The target is a phosphopantetheine-binding protein from Actinomycetes, possibly just one domain of it, and the binder is an antibody Fv.

Target sequence: MTQPDNVDLSDAVQPYIAPRTEVEHLIADVWAEALGRDRIGVHDDFFDLGGQSLQVTRVINRIQLLTGLEVDLRAFFEAPTVAGLADHVLEQFAALPESEKNRAEA

Starting Fv: VH: QVQLVESGPGLVQPSQSLSITCTVSGFEGNVGFIHWVRQSPGKGLEWLGVILVLLAKYYNAAFISRLSITKDNSKSQVFFKMNSLQPNDTAVYYCDRHRYFAEGYNYWGQGTLVTVSA VL: DVLMTQSPLSLPVSLGDQASISCRSSQTLDEDDGLYYLEWYLQKPGQSPKLLIYKVSNRFYGVPDRFSGSGSGTDFTLKISRVEAEDLGVYYCFQGFGNIYTFGGGTKLEIK

Predicted structure:
């Protein structure tokens, strides 16, 4: 964990936590593009960053194309953070049979 | 500094398989999206496929029956395998790290020549 | 599959000339977000390709401002306002609609 320079920010501002996994990197990149931001911390709330409900479907569709997994719209709204969505995606991946984990599309 | 290096066999006999390893350095914990591209003598660039995240892999339809791309993020490596090579598969093969929406992140390996004997 | 047709195939110029390279797709390339993920690359002799332009008109880091891209729908153009010796080589357009990628056939920029 990287501690912010100013402790007074702990209650009002999420500290920036950089993406830690490949899935978190992907989701953060998708959100950064959609929201017009340079970076997204993994605990930043999509809507607190200015994200709108109209963008959620587009963001989810993009993540589905880039991971090959279905992403539940409810899971997005239940934990609208990069870390929360990454956990959901990894749970979906872990639940698949090994034969499904190696397929490719043309 | 960021580097991609292709490591391949150089010479392949007809009907044999080609295996190339792309090693990515300078991006700790994130190999990224790796495209495979080839360039035959006297021809332009030809896209072969891409490995993205988790299940997402996309292949050029002309190659899908004989192409396999896999990766190991813990080793920062991507593996390219193509079966049933013929002399017209002679080309320089490149790996290319390309973050589809993250502008400013495009890196190519130097390429590795693969010759399929006639 | 999306076909990318590039013209001209060869573009002889004198240093200082303006150059214009066209790329046409067999279908419109706008994604659901209304954006075009169309790129331009330069490959100099003996080198790997290098990115010049992304998302139609954005110059990649370090690319001189004499390079500009434009277009929409199915028609895209790369322009070089004043060709320099370092600009010589083969130019490729590249698209990734629906995560299936296609290069154009290439345009060789060369001295008359």
């Amino acid at each position: 964990m990287t501690q912010p320079d100013n402790v007074d920010l702990s209650d009002a501002v999420q500290p920036y936590i950089a993406p830690r996994t490949e899935v978190e990197h992907l989701i953060a990149d998708v959100w950064a593009e959609a929201l017009g931001r340079d970076r997204i911390g993994v605990h930043d709330d999509f809507f607190d960053l200015g994200g709108q409900s109209l963008q959620v479907t587009r963001v989810i569709n993009r993540i589905q194309l880039l991971t090959g997994l279905e992403v539940d719209l409810r899971a997005f709204f239940e934990a609208p953070t990069v870390a929360g969505l990454a956990d959901h995606v990894l749970e979906q991946f872990a639940a698949l049979p090994e034969s499904e984990k190696n397929r490719a599309e043309a | 500094q960021v580097q991609l290096v292709e490591s391949g066999p150089g010479l392949v006999q007809p009907s044999q398989s080609l295996s190339i390893t792309c090693t990515v350095s300078g991006f700790e914990g994130n190999v990224g999206f790796i495209h495979w591209v080839r360039q035959s003598p006297g021809k332009g660039l030809e896209w072969l496929g891409v490995i993205l995240v988790l299940l997402a892999k996309y292949y050029n339809a002309a190659f899908i029956s004989r192409l396999s791309i896999t990766k190991d993020n813990s080793k920062s490596q991507v593996f390219f395998k193509m079966n049933s090579l013929q002399p017209n598969d002679t080309a320089v093969y490149y790996c290319d790290r390309h973050r589809y929406f993250a502008e400013g992140y495009n890196y190519w390996g130097q390429g590795t020549l693969v010759t399929v004997s006639a | 599959d999306v076909l990318m047709t590039q013209s001209p195939l060869s573009l002889p110029v004198s240093l200082g000339d303006q150059a214009s390279i066209s790329c046409r797709s067999s279908q419109t390339l706008d994604e659901d977000d209304g954006l075009y993920y169309l790129e331009w690359y330069l490959q100099k002799p003996g080198q790997s390709p290098k990115l010049l332009i992304y998302k139609v008109s954005n110059r990649f880091y370090g690319v001189p401002d004499r390079f500009s891209g434009s277009g929409s729908g199915t028609d895209f153009t790369l322009k070089i306002s004043r060709v320099e010796a370092e600009d010589l080589g083969v130019y490729y357009c590249f698209q990734g609609f629906g995560n299936i990628y296609t290069f154009g056939g290439g345009t060789k920029l060369e001295i008359k």

The site is mostly helical. Its hydrophobic residues include V23, L26, L66, L69 and F93, and its charged ones include E22, D29, E33, R58 and R62. The starting Fv lays CDR-H2 along the backbone from L65 to T67, with CDR-H3 and the light chain near the charges.

Binder residues are marked HC (heavy chain) or LC (light chain), numbered sequentially along each chain; unmarked residues are the target's. Each mutant is compared with the template, the best design so far. All structures and outcomes here are computed predictions, and none is a measurement.

## Mutant 1: HC G32R and HC Y58W

This pair is predicted to impair binding. HC R32 reaches E22 better than glycine does, but HC W58 gives up the tyrosine's hydrogen bond to the L65 backbone and its contact with E105. The missing hydroxyl may matter, though either mutation could be responsible.

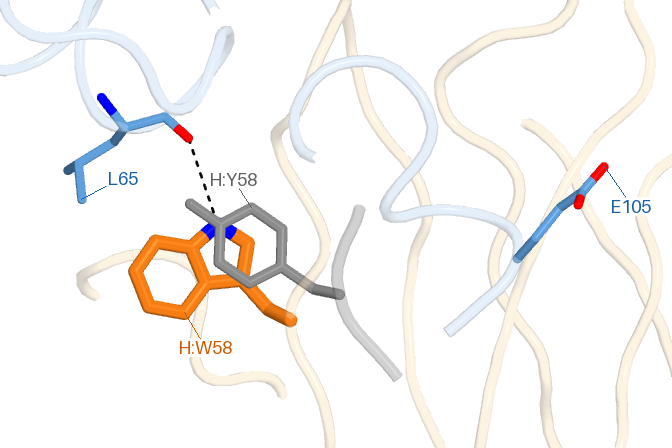
HC Y58W near L65 and E105, with the old side chain gray, the new one orange and target residues blue. Only one of the repeated predictions is pictured each time, with dashes for its possible hydrogen bonds; the discussion ignores those that don't recur across predictions.

## Mutant 2: LC D33F

LC D33F outperforms the starting design in silico and becomes the template. The aspartate's salt bridge with R62 gives way to a ring lying against V30, E33, A34, R58 and V59, while neighboring LC D32 takes over the bridge. The likely gain is burial of nonpolar surface, which even charged side chains offer along their stems.

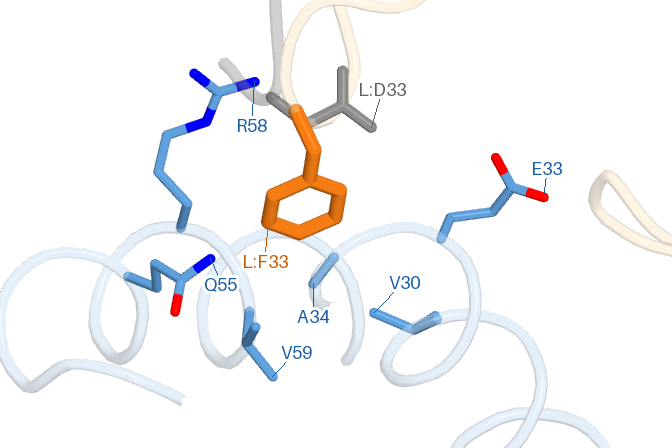
LC D33F among V30, E33, A34, R58 and V59, with the old binder laid onto the new pose.

## Mutant 3: HC F33W and HC L54E

The model finds this mutant far less likely to bind. HC F33, previously against L26 and L66, becomes a tryptophan with no stable contact. HC L54 sits among V23, T67, L69 and F93, whereas glutamate only grazes E22, and the pose shifts. A charge probably suits that hydrophobic patch poorly, but the larger ring may share the blame.

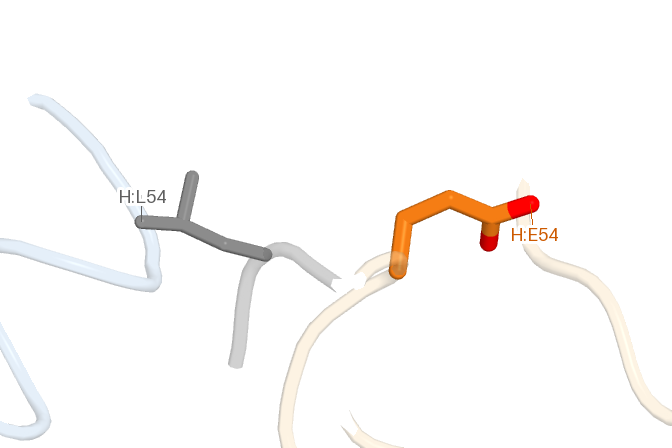
HC L54E, with the old binder laid onto the new pose and no target residue close enough to draw.

## Mutant 4: HC Y100S and LC K55R

Predicted binding is about unchanged, so the template stays. In CDR-H3, serine loses the tyrosine's contacts with D29, V30, R62 and L66, and in CDR-L2, arginine loses the lysine's salt bridge with E33. New contacts may compensate: HC F101 meets L66, and HC A102 and LC Y37 hydrogen-bond to E33.

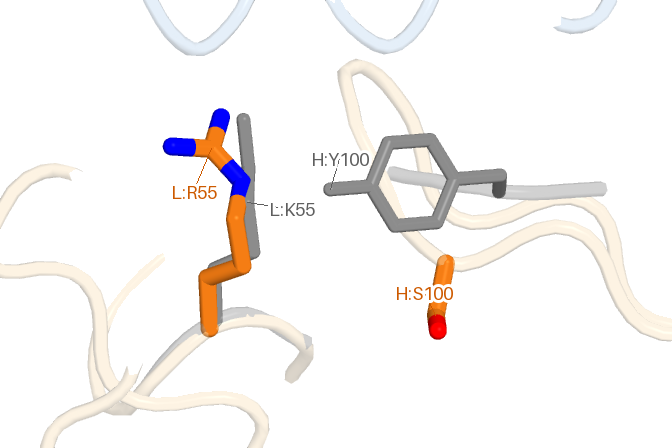
HC Y100S and LC K55R, with the old binder laid onto the new pose and no target residue close enough to draw.

## Mutant 5: HC L55V and LC N99E

Together these are predicted to improve binding, and both enter the template. HC V55 keeps the leucine's backbone hydrogen bond with T67 and its contacts with G68, L69, F93 and L96. In CDR-L3, LC E99 rests on L65, which asparagine only brushes. That contact may help, as may valine's preference for an extended backbone, but the effects cannot be separated.

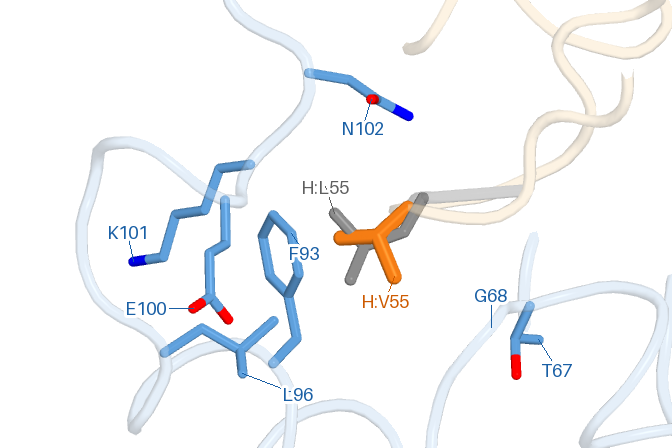
HC L55V beside T67, G68, F93 and L96.

## Mutant 6: HC A56H

This mutant is predicted to bind much more weakly. The alanine fits against L66 and T67 and hydrogen-bonds to the T67 backbone; histidine touches only G68. HC V53 also loses its backbone bond with L66, and both it and HC L54 leave T67. The ring appears too bulky, prying CDR-H2 from the target.

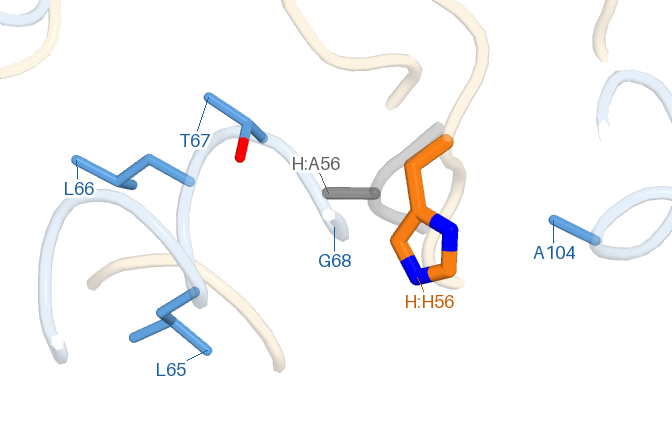
HC A56H near L65, L66, T67 and G68.

## Mutant 7: LC K55Y

LC K55Y performs about as well as the template in silico and is not kept. Tyrosine replaces the salt bridge to E33 with a glancing contact. As in mutant 4, the bridge seems dispensable, perhaps because water competes well for these charges.

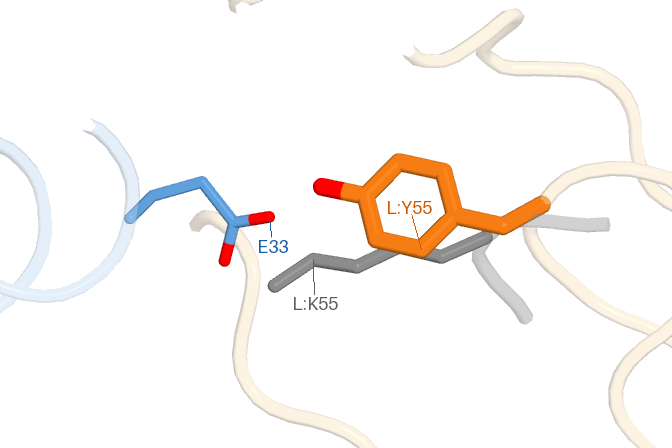
LC K55Y near E33.

## Mutant 8: LC D32P

The model sees little difference, and the template stands. Proline gives up the aspartate's salt bridge with R62 and only skims R58. However, R62 gains a hydrogen bond from HC Y100 and contact with LC F33, which may offset the loss.

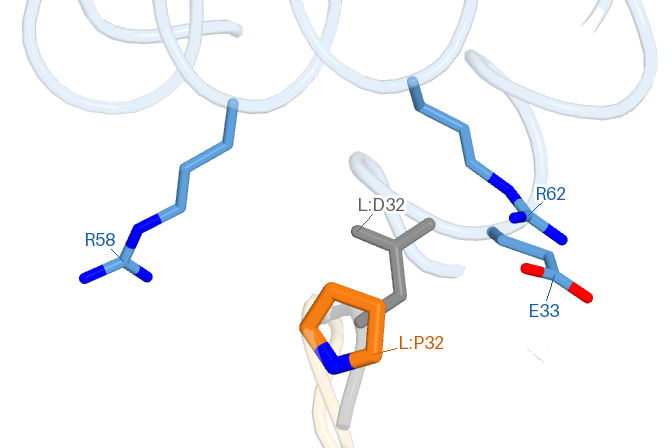
LC D32P near E33, R58 and R62.

## Mutant 9: HC V53L and HC N106D

The mutant is predicted to bind more tightly and becomes the template. HC L53 retains the backbone bond with L66 and the contact with L26, and trades T67 for E22 and V23. HC 106, in CDR-H3, has no lasting target contact before or after. Leucine's longer reach is the more visible explanation, although an indirect effect of the aspartate is possible.

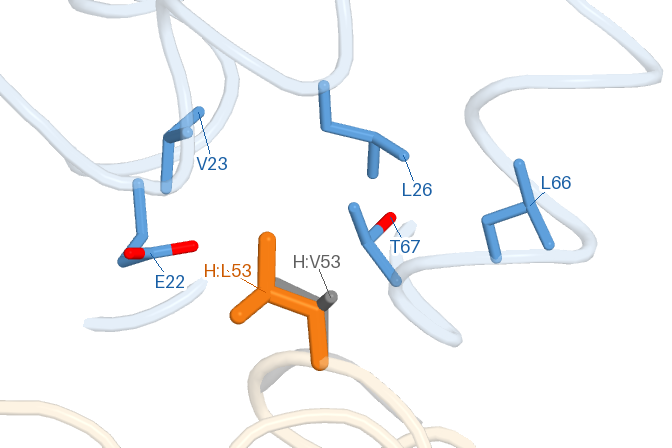
HC V53L among E22, V23, L26, L66 and T67.

## Mutant 10: LC Y37N

LC Y37N leaves predicted binding about level and is set aside. The CDR-L1 tyrosine hydrogen-bonds to E33 and R62 and leans on R62, which the shorter asparagine hardly reaches. The contacts do not explain why this loss costs so little.

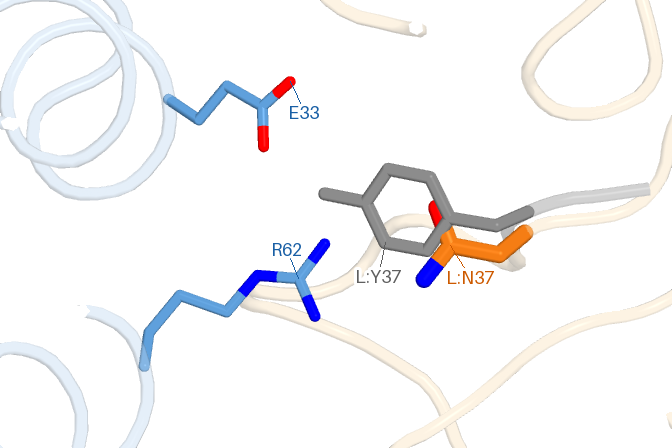
LC Y37N near E33 and R62.

## Mutant 11: HC Y58W and LC Y37G

This combination underperforms the template in silico. Tryptophan again loses the hydrogen bond to the L65 backbone, and glycine removes the contacts with E33 and R62. HC F101 also leaves V30 and L66. Since Y58W appears in both this mutant and mutant 1, it is the stronger suspect, but glycine could also loosen CDR-L1.

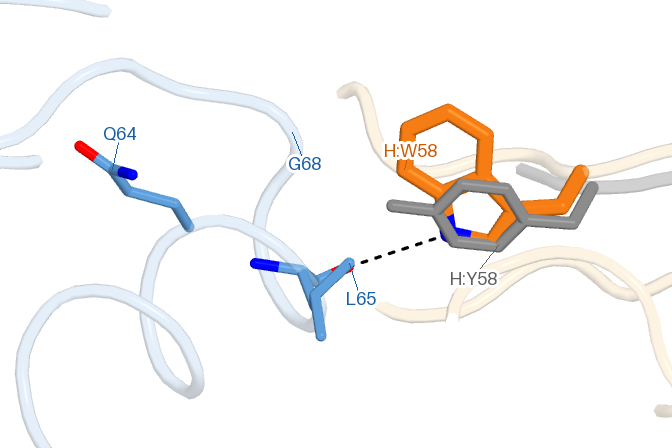
HC Y58W near Q64, L65 and G68.

## Mutant 12: HC L54I and LC F33L

By the model, this pair is far less likely to bind. HC I54 keeps all the leucine's partners, though adjacent HC V55 loses L96. LC L33 holds A34 and R58 but lacks the ring's contacts with E33 and V59. Reduced coverage there would fit mutant 2, yet isoleucine's different branching may also disturb CDR-H2.

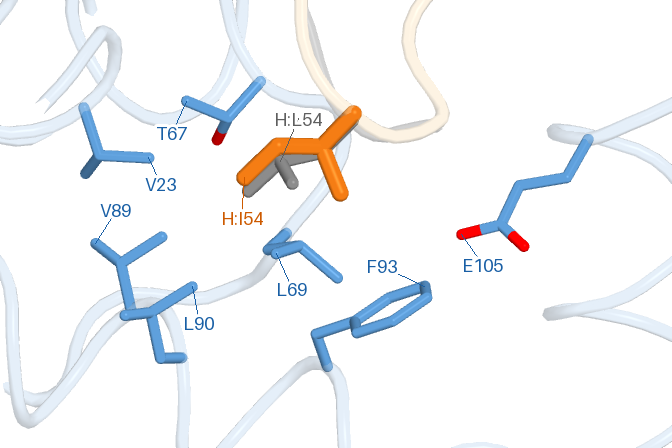
HC L54I among V23, T67, L69 and F93.

## Mutant 13: HC I51V and LC L35R

These mutations are roughly neutral in silico, and neither is retained. HC 51 makes no persistent target contact with either side chain. LC R35 keeps the leucine's contact with E33 and adds a hydrogen bond to its backbone. That gain may be canceled as acidic LC D32 comes near E33 and LC Y37 stops leaning on R62.

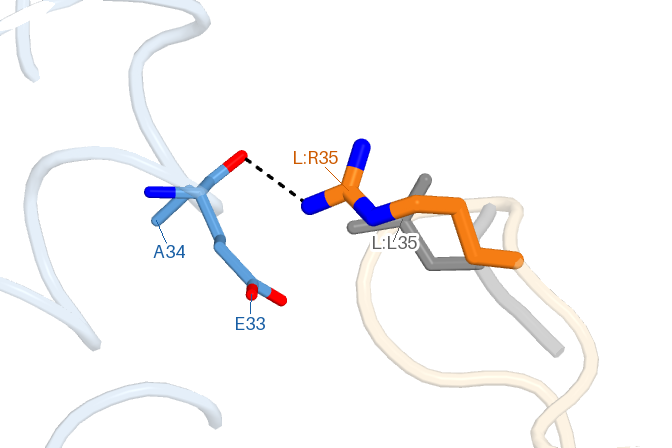
LC L35R beside E33 and A34.

## Mutant 14: HC V55P and HC K57R

The mutant is predicted to bind more weakly. HC R57 turns an awkward like-charge approach to R103 into contact and a hydrogen bond with its backbone. HC P55 keeps the valine's side-chain partners but, having no amide hydrogen, loses the backbone bond with T67. Its neighbors HC L54 and HC A56 lose V23 and L66, respectively, suggesting that proline distorts the loop.

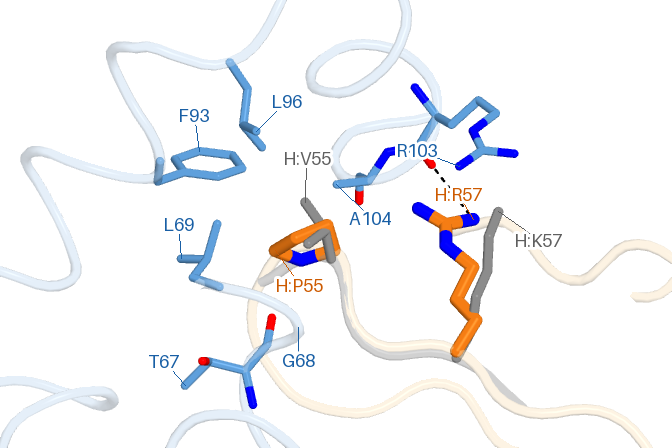
HC V55P and HC K57R near T67, L69, F93, L96 and R103.

## Mutant 15: HC L53E and HC Y58I

These mutations are predicted to impair binding severely. HC E53 loses V23, L26 and the backbone bond with L66, leaving it against the similarly charged E22. HC I58 loses both the hydrogen bond and the contact with L65. Two CDR-H2 anchors go at once, and either could account for much of the drop.

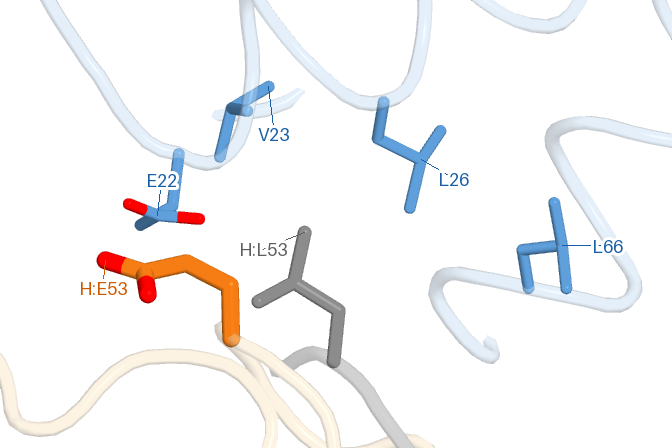
HC L53E near E22, V23, L26 and L66.

## Mutant 16: HC N30R and LC F97E

This mutant is about as likely to bind as the template, by the model, and is not adopted. In CDR-H1, arginine touches E22 less than asparagine does, despite its complementary charge. In CDR-L3, glutamate loses most of the phenylalanine's contact with R62 and L65. Neither forms a salt bridge, and the original contacts appear to be secondary.

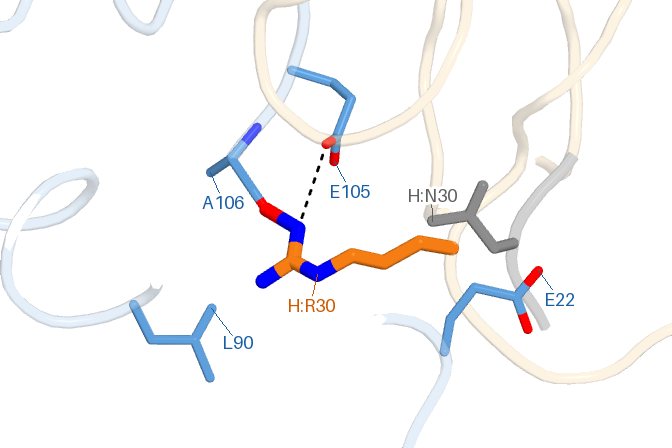
HC N30R near E22.

## What the target wants

The best design is mutant 9, carrying HC V53L, HC L55V, HC N106D, LC D33F and LC N99E. It far outperforms the starting Fv in silico, with a confidently predicted interface.

Final Fv: VH: QVQLVESGPGLVQPSQSLSITCTVSGFEGNVGFIHWVRQSPGKGLEWLGVILLLVAKYYNAAFISRLSITKDNSKSQVFFKMNSLQPNDTAVYYCDRHRYFAEGYDYWGQGTLVTVSA VL: DVLMTQSPLSLPVSLGDQASISCRSSQTLDEDFGLYYLEWYLQKPGQSPKLLIYKVSNRFYGVPDRFSGSGSGTDFTLKISRVEAEDLGVYYCFQGFGEIYTFGGGTKLEIK

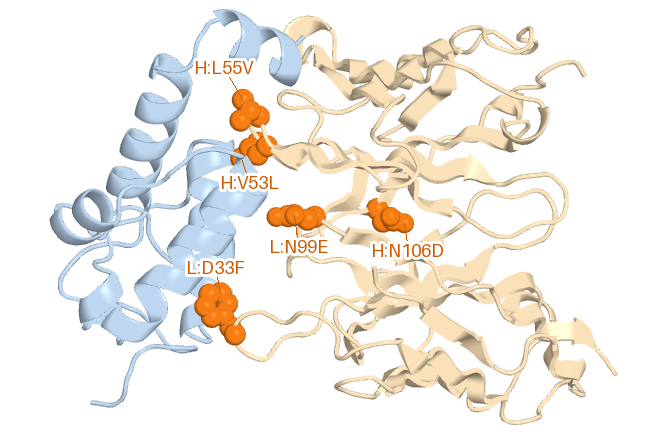
The final complex, with the target pale blue, the binder pale orange and side chains that differ from the start as orange spheres.

The predictions favor a CDR-H2 held close to the target by backbone hydrogen bonds to L66 and T67. They favor nonpolar side chains along it: leucine at HC 53 against V23 and L26, leucine at HC 54 against L69 and F93, valine at HC 55, and a small alanine at HC 56. Tyrosine at HC 58 adds a hydrogen bond to the L65 backbone. In CDR-L1, they favor phenylalanine at LC 33, covering the surface around A34 and V59.

Individual polar contacts from LC 32, LC 37 and LC 55 look replaceable, and adding an opposite charge near the target's is no guarantee of gain. The clearest thing to avoid is bulk at HC 56. On the weaker evidence of paired mutations, the predictions also disfavor acids at HC 53 or HC 54, proline at HC 55, and giving up either the tyrosine at HC 58 or the ring at LC 33.